The target is the bacterial DNA gyrase inhibitor YacG.

Target sequence: MKAFENIIKKIFGARVRALRTEKGWSQADFAFECGLHRTYIGAVERGEHDISLENIKKIADTFRVDIAELF

Starting binder: SELEKIAKELKERREKLKKEFEEIKKIFAGMEPTEEAKEILAFTDHLLKQFDKIVESYKKTGMKALKEELEVILDGIEEMNELLMEMAKQ

Co-folded model of the target and the binder:
């Protein structure tokens, strides 16, 4: 199951990175827009960090997308 | 173009992984999958559908960043097929 969880984190991170770059935002810009720390955003995009539901919602709200679009 | 060549290669890889997933589903049809296996099966199906949605978006936007995202999705599908096959042999 740890392998499955790691795959989900990689998929989520890749999706976040794609949406951020589509907006033309740096990681720092995106972190500011979300109210999250820049280093946290970097780790999230690389699939290296567990993501709380609260932070998933902040990211979805920042992109103005449904949470399901992040997976 | 370079983007069309990349898209063709990714679609071919997607089709290979889909065929492998279909064979895996046949194996699980002959057994009762664990809850873990059910989750992986469902998410693998989801990723195949997500690939197709992103490819359609690529045709509209032409963004090269889609290549990197599609490769991560295909890598995920490949790893899930490997997990499922290993689980089917237990």

Every structure and binding effect here is a computational prediction, with no experimental measurement behind it.

## Design 1: Q50M/E79F

Problem: The binder's Gln50 hydrogen-bonds to the backbone of the target's Phe71, and its Glu79 rests against the target's Ile7. What happens when Q50M/E79F makes both hydrophobic?

Solution: The design scores below the starting binder, which stays. No reliable bound structure emerges. Methionine cannot replace glutamine's hydrogen bond, which may matter, though either substitution could be responsible.

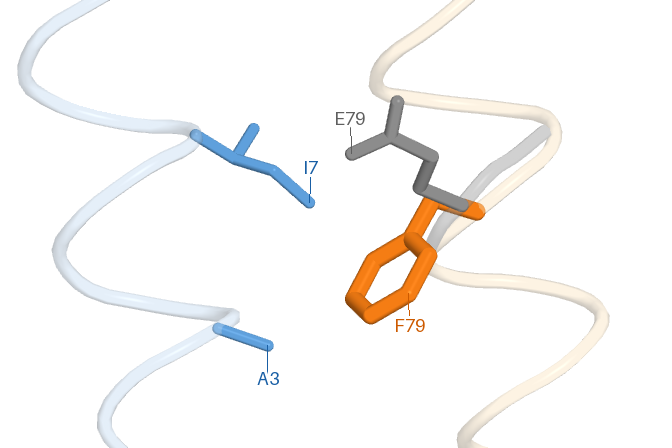
E79F near the target's Ala3 and Ile7, with the old side chain gray, the new one orange and target residues blue. Only one of the repeated predictions is pictured each time, with dashes for its possible hydrogen bonds; the text counts only contacts that most of the models share.

## Design 2: E68A/E79Q

Problem: The binder's Glu68 grazes the target's Arg17, while Glu79 meets the target's Ile7. What does removing both charges with E68A/E79Q do?

Solution: It scores level with the start and is not kept. Ala68 has no lasting contact, but Gln79 still meets Ile7, suggesting that this contact needs no charge.

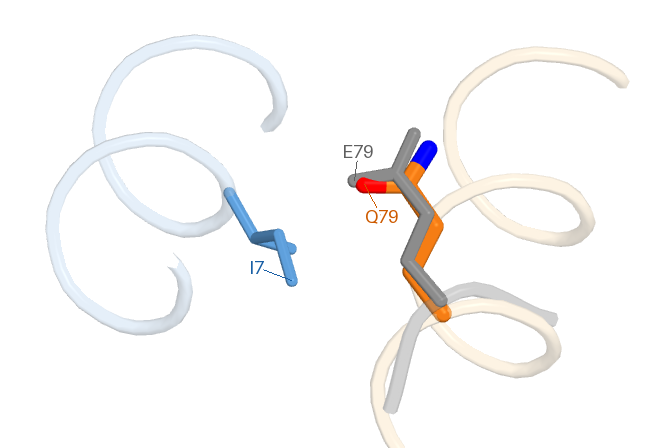
E79Q beside the target's Ile7.

## Design 3: E39I/I40R/I73F/L83V

Problem: Binder residues Ile40 and Leu83 lie against the target's Phe4 and Ala3, while Glu39 and Ile73 brush its Phe4 and Ile11. How does E39I/I40R/I73F/L83V fare?

Solution: It scores below the start and is dropped. Its placement on the target is uncertain. Charged Arg40 may be a poor partner for Phe4, but with so many substitutions that is a guess.

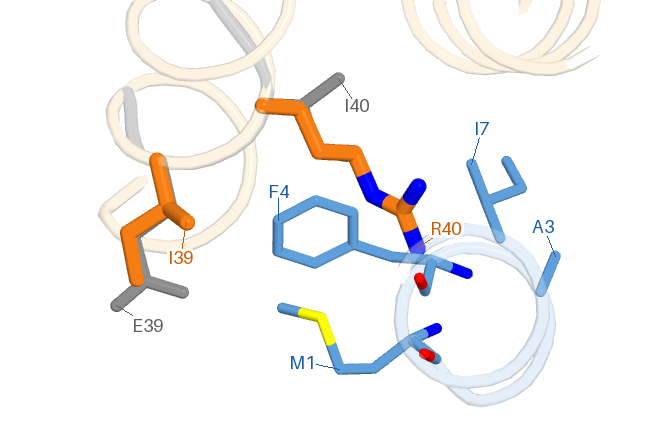
E39I/I40R laid onto the earlier design's pose, with the target's Met1, Ala3, Phe4 and Ile7.

## Design 4: E39Q/E79D

Problem: E39Q/E79D neutralizes the binder glutamate that skims the target's Phe4 and shortens the one against its Ile7. Does it matter?

Solution: The score is essentially unchanged, so the start stays. Gln39 settles against Phe4 and Asp79 keeps the Ile7 contact. Both positions seem to accept a range of polar side chains.

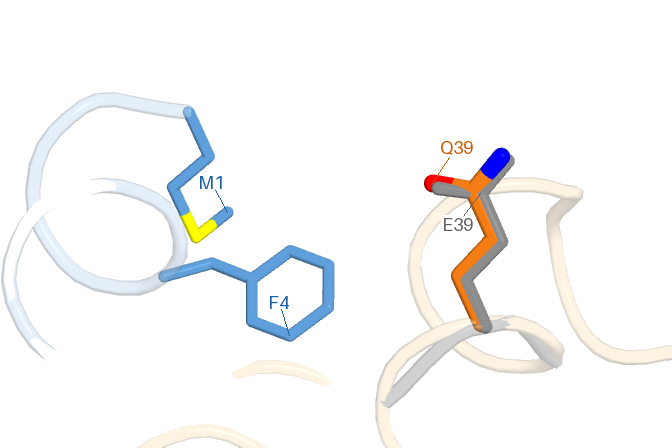
E39Q with the target's Met1 and Phe4.

## Design 5: E36F/L83I

Problem: The binder's Glu36 touches the target's Met1 and hydrogen-bonds to its backbone, and Leu83 touches the target's Ala3. What follows from E36F/L83I?

Solution: This one scores on a par with the start and is set aside. Phe36 trades the hydrogen bond for contact with both Met1 and the target's Phe4, while Ile83 only grazes Ala3, Phe4 and Ile7. Gains and losses may cancel.

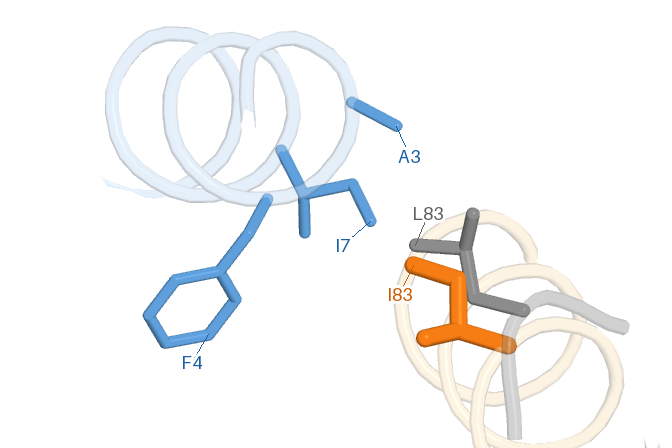
L83I near the target's Ala3, Phe4 and Ile7.

## Design 6: M63I/L83M

Problem: The binder's Met63 sits in a loop without steady target contact, and Leu83, on helix 3, meets the target's Ala3. What does M63I/L83M do?

Solution: It scores far above the start and becomes the best design so far. Met83 reaches the target's Phe4 as well as Ala3, and the binder's Glu69 gains contact with the target's Ala14. Long, flexible methionine plausibly fits this hydrophobic patch better than leucine. Ile63 makes no steady contact, though it could help indirectly.

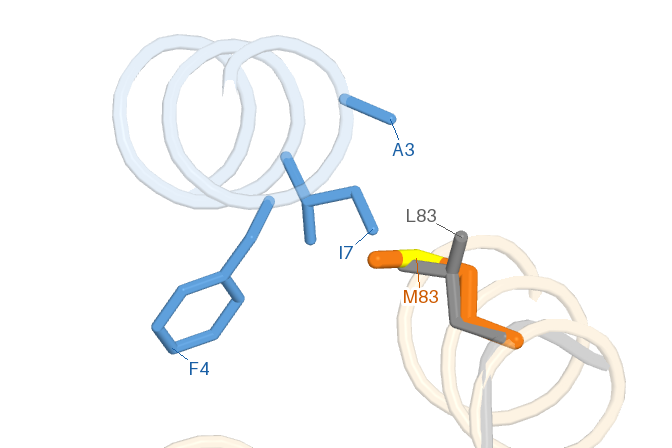
L83M with the target's Ala3, Phe4 and Ile7.

## Design 7: Q50R/G76F/M80F/M83E

Problem: The binder's Gln50 bonds to the target's Phe71 backbone, Gly76 lies just within reach of its Ile7, Met80 covers its Phe4 and Ile7, and Met83 its Ala3 and Phe4. How does Q50R/G76F/M80F/M83E compare?

Solution: It scores far below design 6, which stays. The prediction finds no dependable binding position. The new rings may crowd Ile7, and Glu83 would put a charge against a nonpolar patch, but the causes cannot be separated.

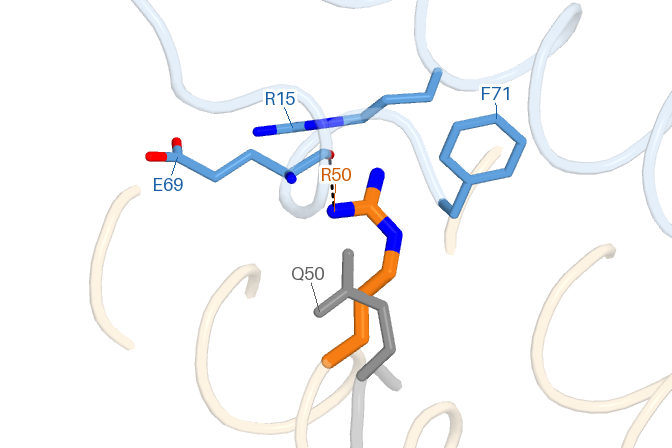
Q50R with the target's Arg15, Glu69 and Phe71.

## Design 8: H46F/E68K

Problem: The binder's His46 lies against the target's Phe71 and hydrogen-bonds to its backbone. In design 6, the binder's Glu68 forms a salt bridge with the target's Arg17. What comes of H46F/E68K?

Solution: The pair scores far below design 6 and is discarded. Phe46 still touches Phe71 but cannot make the hydrogen bond, and Lys68 has no stable contact. The binder's Phe43 also loses the target's Ile11, although Tyr58 gains the target's Glu22. The lost bond, the reversed charge near Arg17, or both may explain the drop.

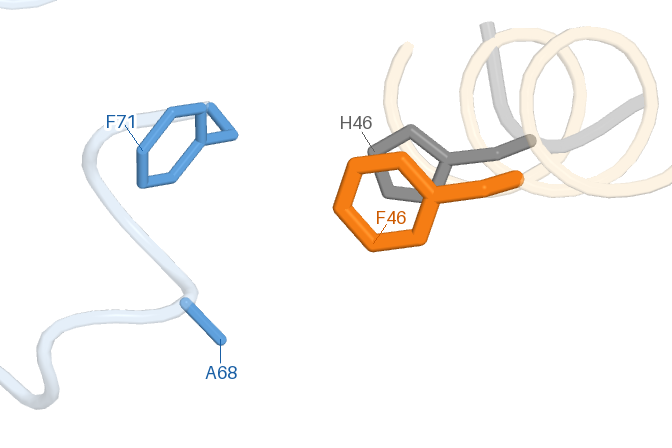
H46F beside the target's Ala68 and Phe71.

## Design 9: E39D/E68D

Problem: The binder's Glu39 brushes the target's Met1 and Phe4, and Glu68 pairs with its Arg17. What if E39D/E68D shortens both while keeping their charge?

Solution: The result scores far above design 6, making it the best design so far. Asp39 rests against Phe4, while Asp68 only skims Arg17, so that salt bridge appears dispensable. The binder's Ile63 and Ala65 now reach the target's Thr21, and Ile73 meets its Ile11. A subtle reseating of the binder may underlie the gain.

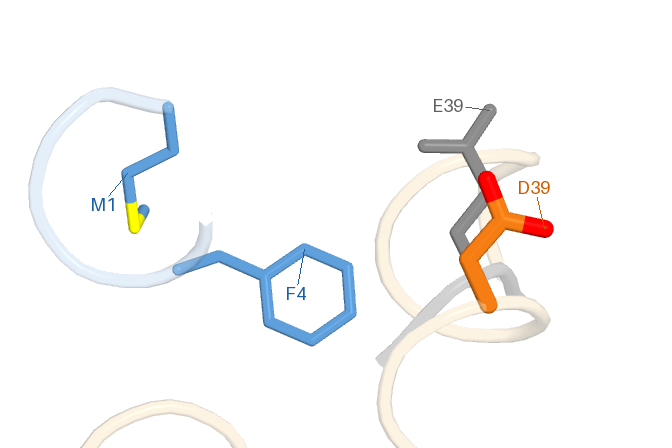
E39D with the target's Met1 and Phe4.

## Design 10: D39E/V55I/L66Y/I73R

Problem: Binder residues Asp39, Leu66 and Ile73 contact the target's Phe4, Glu22 and Ile11 respectively, while Val55 has no steady partner. Where does D39E/V55I/L66Y/I73R land?

Solution: It scores above design 9 and takes over as the best design so far. Tyr66 touches the target's Ala18 and Glu22 and hydrogen-bonds to the latter. Arg73 keeps the Ile11 contact and bonds to the target's Phe71 backbone, despite the like charge of the target's Arg15 nearby. The restored Glu39 meets the target's Met1, and Ile55 stays out of contact.

The binder's Phe43 also gains Phe71, and its Lys53, also near Arg15, forms a salt bridge with the target's Glu69. Adding polar links while keeping nonpolar contact may be what helps.

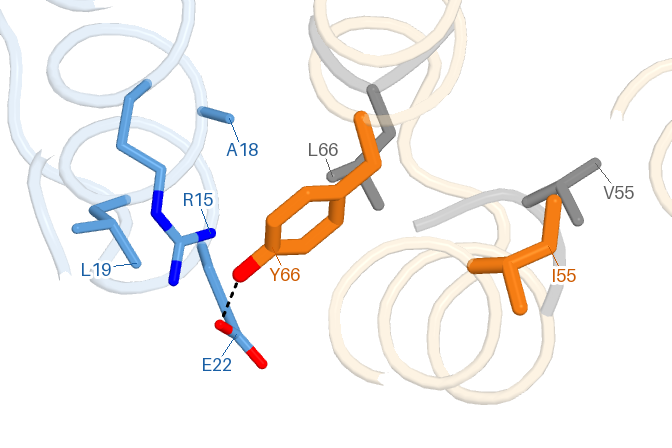
L66Y/V55I with the target's Arg15, Ala18, Leu19 and Glu22.

## Design 11: E39K/L47F

Problem: The binder's Glu39 touches the target's Met1, and Leu47 its Ile11. What is the effect of a charge reversal and a larger side chain, E39K/L47F?

Solution: It scores about even with design 10, which stays. Lys39 meets the target's Phe4, and Phe47 spans its Ile8, Ile11 and Phe71. However, the binder's Phe43 loses Ile11 and Phe71, and Glu36 loses its bond to Met1. The new ring seems to take over its neighbor's contacts for little net gain.

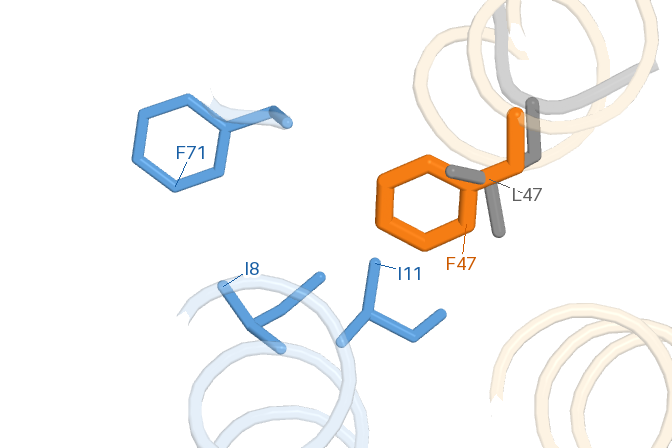
L47F among the target's Ile8, Ile11 and Phe71.

## Design 12: L47A/E69N

Problem: The binder's Leu47 touches the target's Ile11. The binder's Glu69 lies across the target's Ala14, Arg15 and Ala18, forming a salt bridge with Arg15. What does L47A/E69N change?

Solution: The score holds about steady, and design 10 stays. Ala47 falls out of contact, while Asn69 covers the same residues without the salt bridge. The binder's Glu36 and His46 lose their bonds to the target's Met1 and Phe71. The contacts do not explain why these losses cost so little.

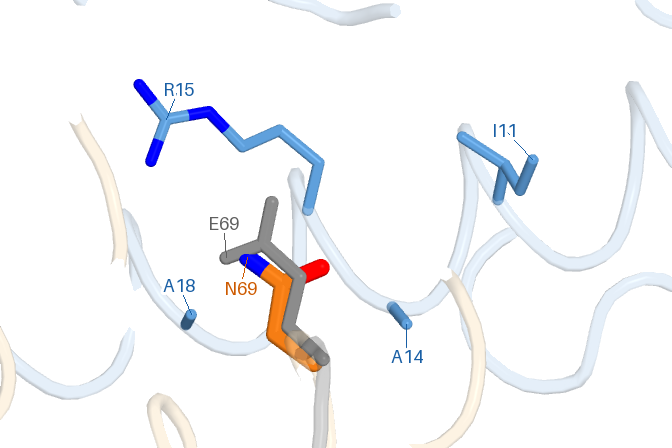
E69N with the target's Ile11, Ala14, Arg15 and Ala18.

## Design 13: E69R/E79L

Problem: The binder's Glu69 pairs with the target's Arg15, and Glu79 lies against its Ile7. How does E69R/E79L perform?

Solution: It scores far below design 10 and is not kept. Leu79 retains Ile7, but Arg69 puts a positive charge against Arg15, and the binder's Phe43 and His46 no longer lie against the target's Phe71. Since neutral Asn69 is tolerated, repulsion is a likelier cause than the missing salt bridge, though Leu79 may contribute.

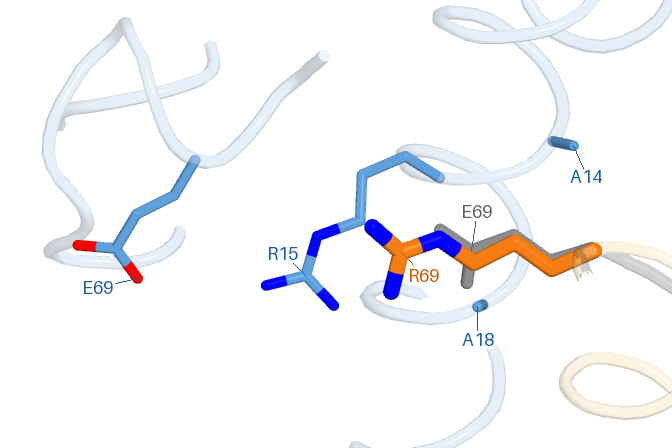
E69R with the target's Ala14, Arg15, Ala18 and Glu69.

## Design 14: D45E/Y66L

Problem: The binder's Asp45 has no regular target contact, while Tyr66 touches the target's Ala18 and Glu22 and hydrogen-bonds to Glu22. What happens with D45E/Y66L?

Solution: The design scores much the same as design 10, which stays. Glu45 remains out of contact, and Leu66 touches both residues without the bond. The binder's Lys53 loses its salt bridge, and Phe43 loses the target's Ile11. Tyrosine's hydroxyl is therefore unlikely to explain design 10's gain alone.

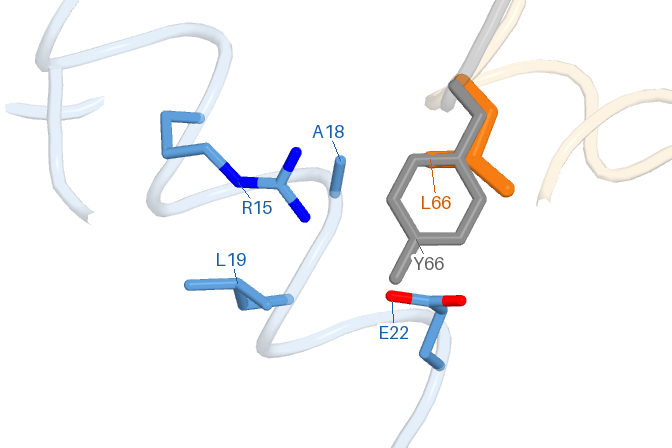
Y66L with the target's Arg15, Ala18, Leu19 and Glu22.

## Design 15: H46W/L47P

Problem: The binder's His46 touches the target's Phe71 and bonds to the backbone of its Ala68 and Phe71, while Leu47 meets its Ile11. What does H46W/L47P do to this stretch of helix 2?

Solution: The variant scores below design 10 and is dropped. Trp46 touches Ile11 and Phe71 without those bonds, and Pro47 keeps Ile11. The binder's Gln50 gains bonds to the target's Glu69 and Phe71 backbone, but Phe43 loses Ile11 and Phe71, and Glu36 its bond to the target's Met1. Histidine's bonds may be missed, and proline may distort the helix.

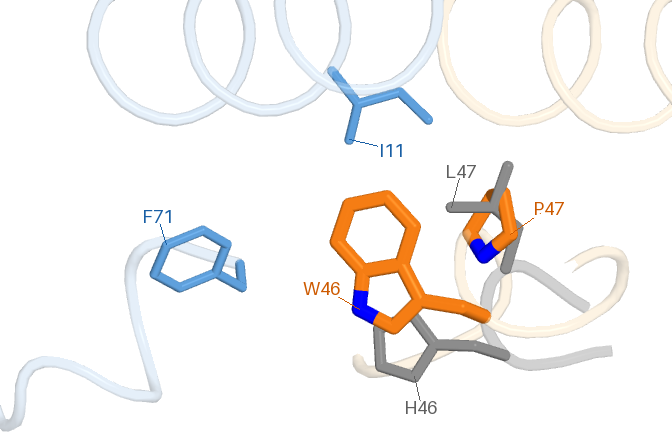
H46W/L47P with the target's Ile11 and Phe71, the old binder laid onto the new pose.

## Design 16: E36Q/V72I

Problem: The binder's Glu36 bonds to the target's Met1 backbone, and Val72 sits against its Lys10, Ile11 and Ala14. Does E36Q/V72I make a difference?

Solution: It scores roughly level with design 10, which stays. Gln36 touches Met1 without the bond, Ile72 keeps valine's partners, and the binder's Glu69 loses the target's Ala18. As in design 5, the Met1 bond looks optional.

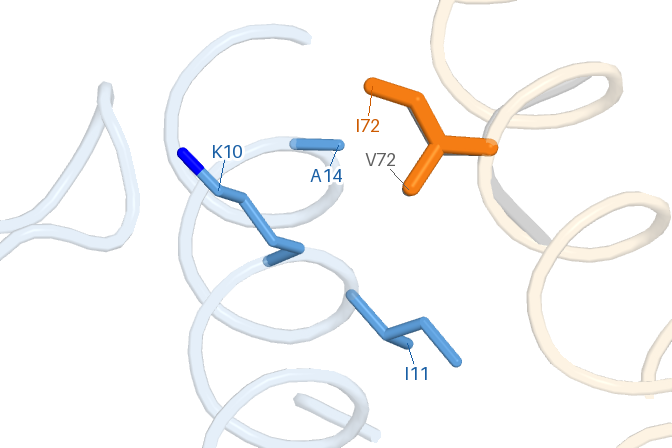
V72I with the target's Lys10, Ile11 and Ala14.

## Design 17: I63Q/A65S/Y66N/M83P

Problem: Binder residues Ile63, Ala65 and Tyr66 together cover the target's Ala18, Thr21 and Glu22, while Met83 covers its Ala3 and Phe4. How does I63Q/A65S/Y66N/M83P turn out?

Solution: It scores far below design 10 and is discarded. Ser65 keeps its contacts and adds a hydrogen bond to Thr21, but Asn66 retains only the bond to Glu22, Gln63 merely grazes the target, and Pro83 loses touch. The binder's Phe43 also loses the target's Ile11. Hydrogen bonds apparently cannot replace the lost nonpolar contact, and proline may disrupt helix 3.

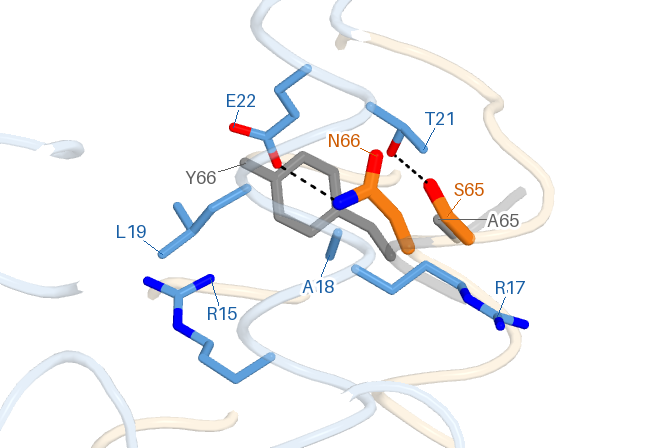
A65S/Y66N with the target's Arg15, Arg17, Ala18, Leu19, Thr21 and Glu22.

## What this target wants

Design 10 is the best overall. It carries V55I/M63I/L66Y/E68D/I73R/L83M and scores far above the start, with a confidently predicted interface.

Final binder: SELEKIAKELKERREKLKKEFEEIKKIFAGMEPTEEAKEILAFTDHLLKQFDKIIESYKKTGIKAYKDELEVRLDGIEEMNEMLMEMAKQ

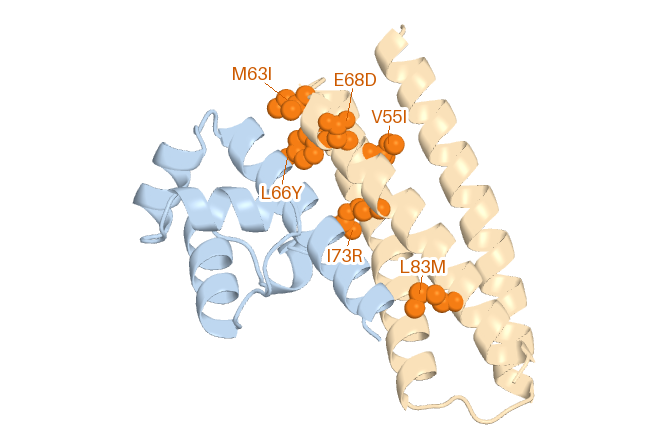
The final complex, target pale blue and binder pale orange, with side chains that differ from the start as orange spheres.

The predictions favor nonpolar cover for the target's Ala3, Phe4, Ile7, Ile8 and Ile11, supplied by the binder's Ile40, Phe43, Val72, Met80 and Met83. They also favor substantial side chains against the target's Ala18, Thr21 and Glu22: isoleucine at binder position 63 and tyrosine or leucine at 66, beside the small Ala65.

Around the target's terminal Phe71, the favored binder offers hydrogen bonds to the backbone through His46 and Arg73, and retains Gln50. Binder position 69, facing the target's Arg15, does well with glutamate or neutral asparagine. Position 68 is best represented by aspartate, and 79 accepts glutamate, glutamine or aspartate. Positions 36, 39 and 47 allow considerable variety.

The predictions argue against positive charge at binder positions 40, 68 and 69, larger rings in place of His46, added bulk at 76 and 80, hydrophobic residues at 79, charge at 83, and proline in the contacting helices. Each warning comes from substitutions made in combination, so each remains an inference.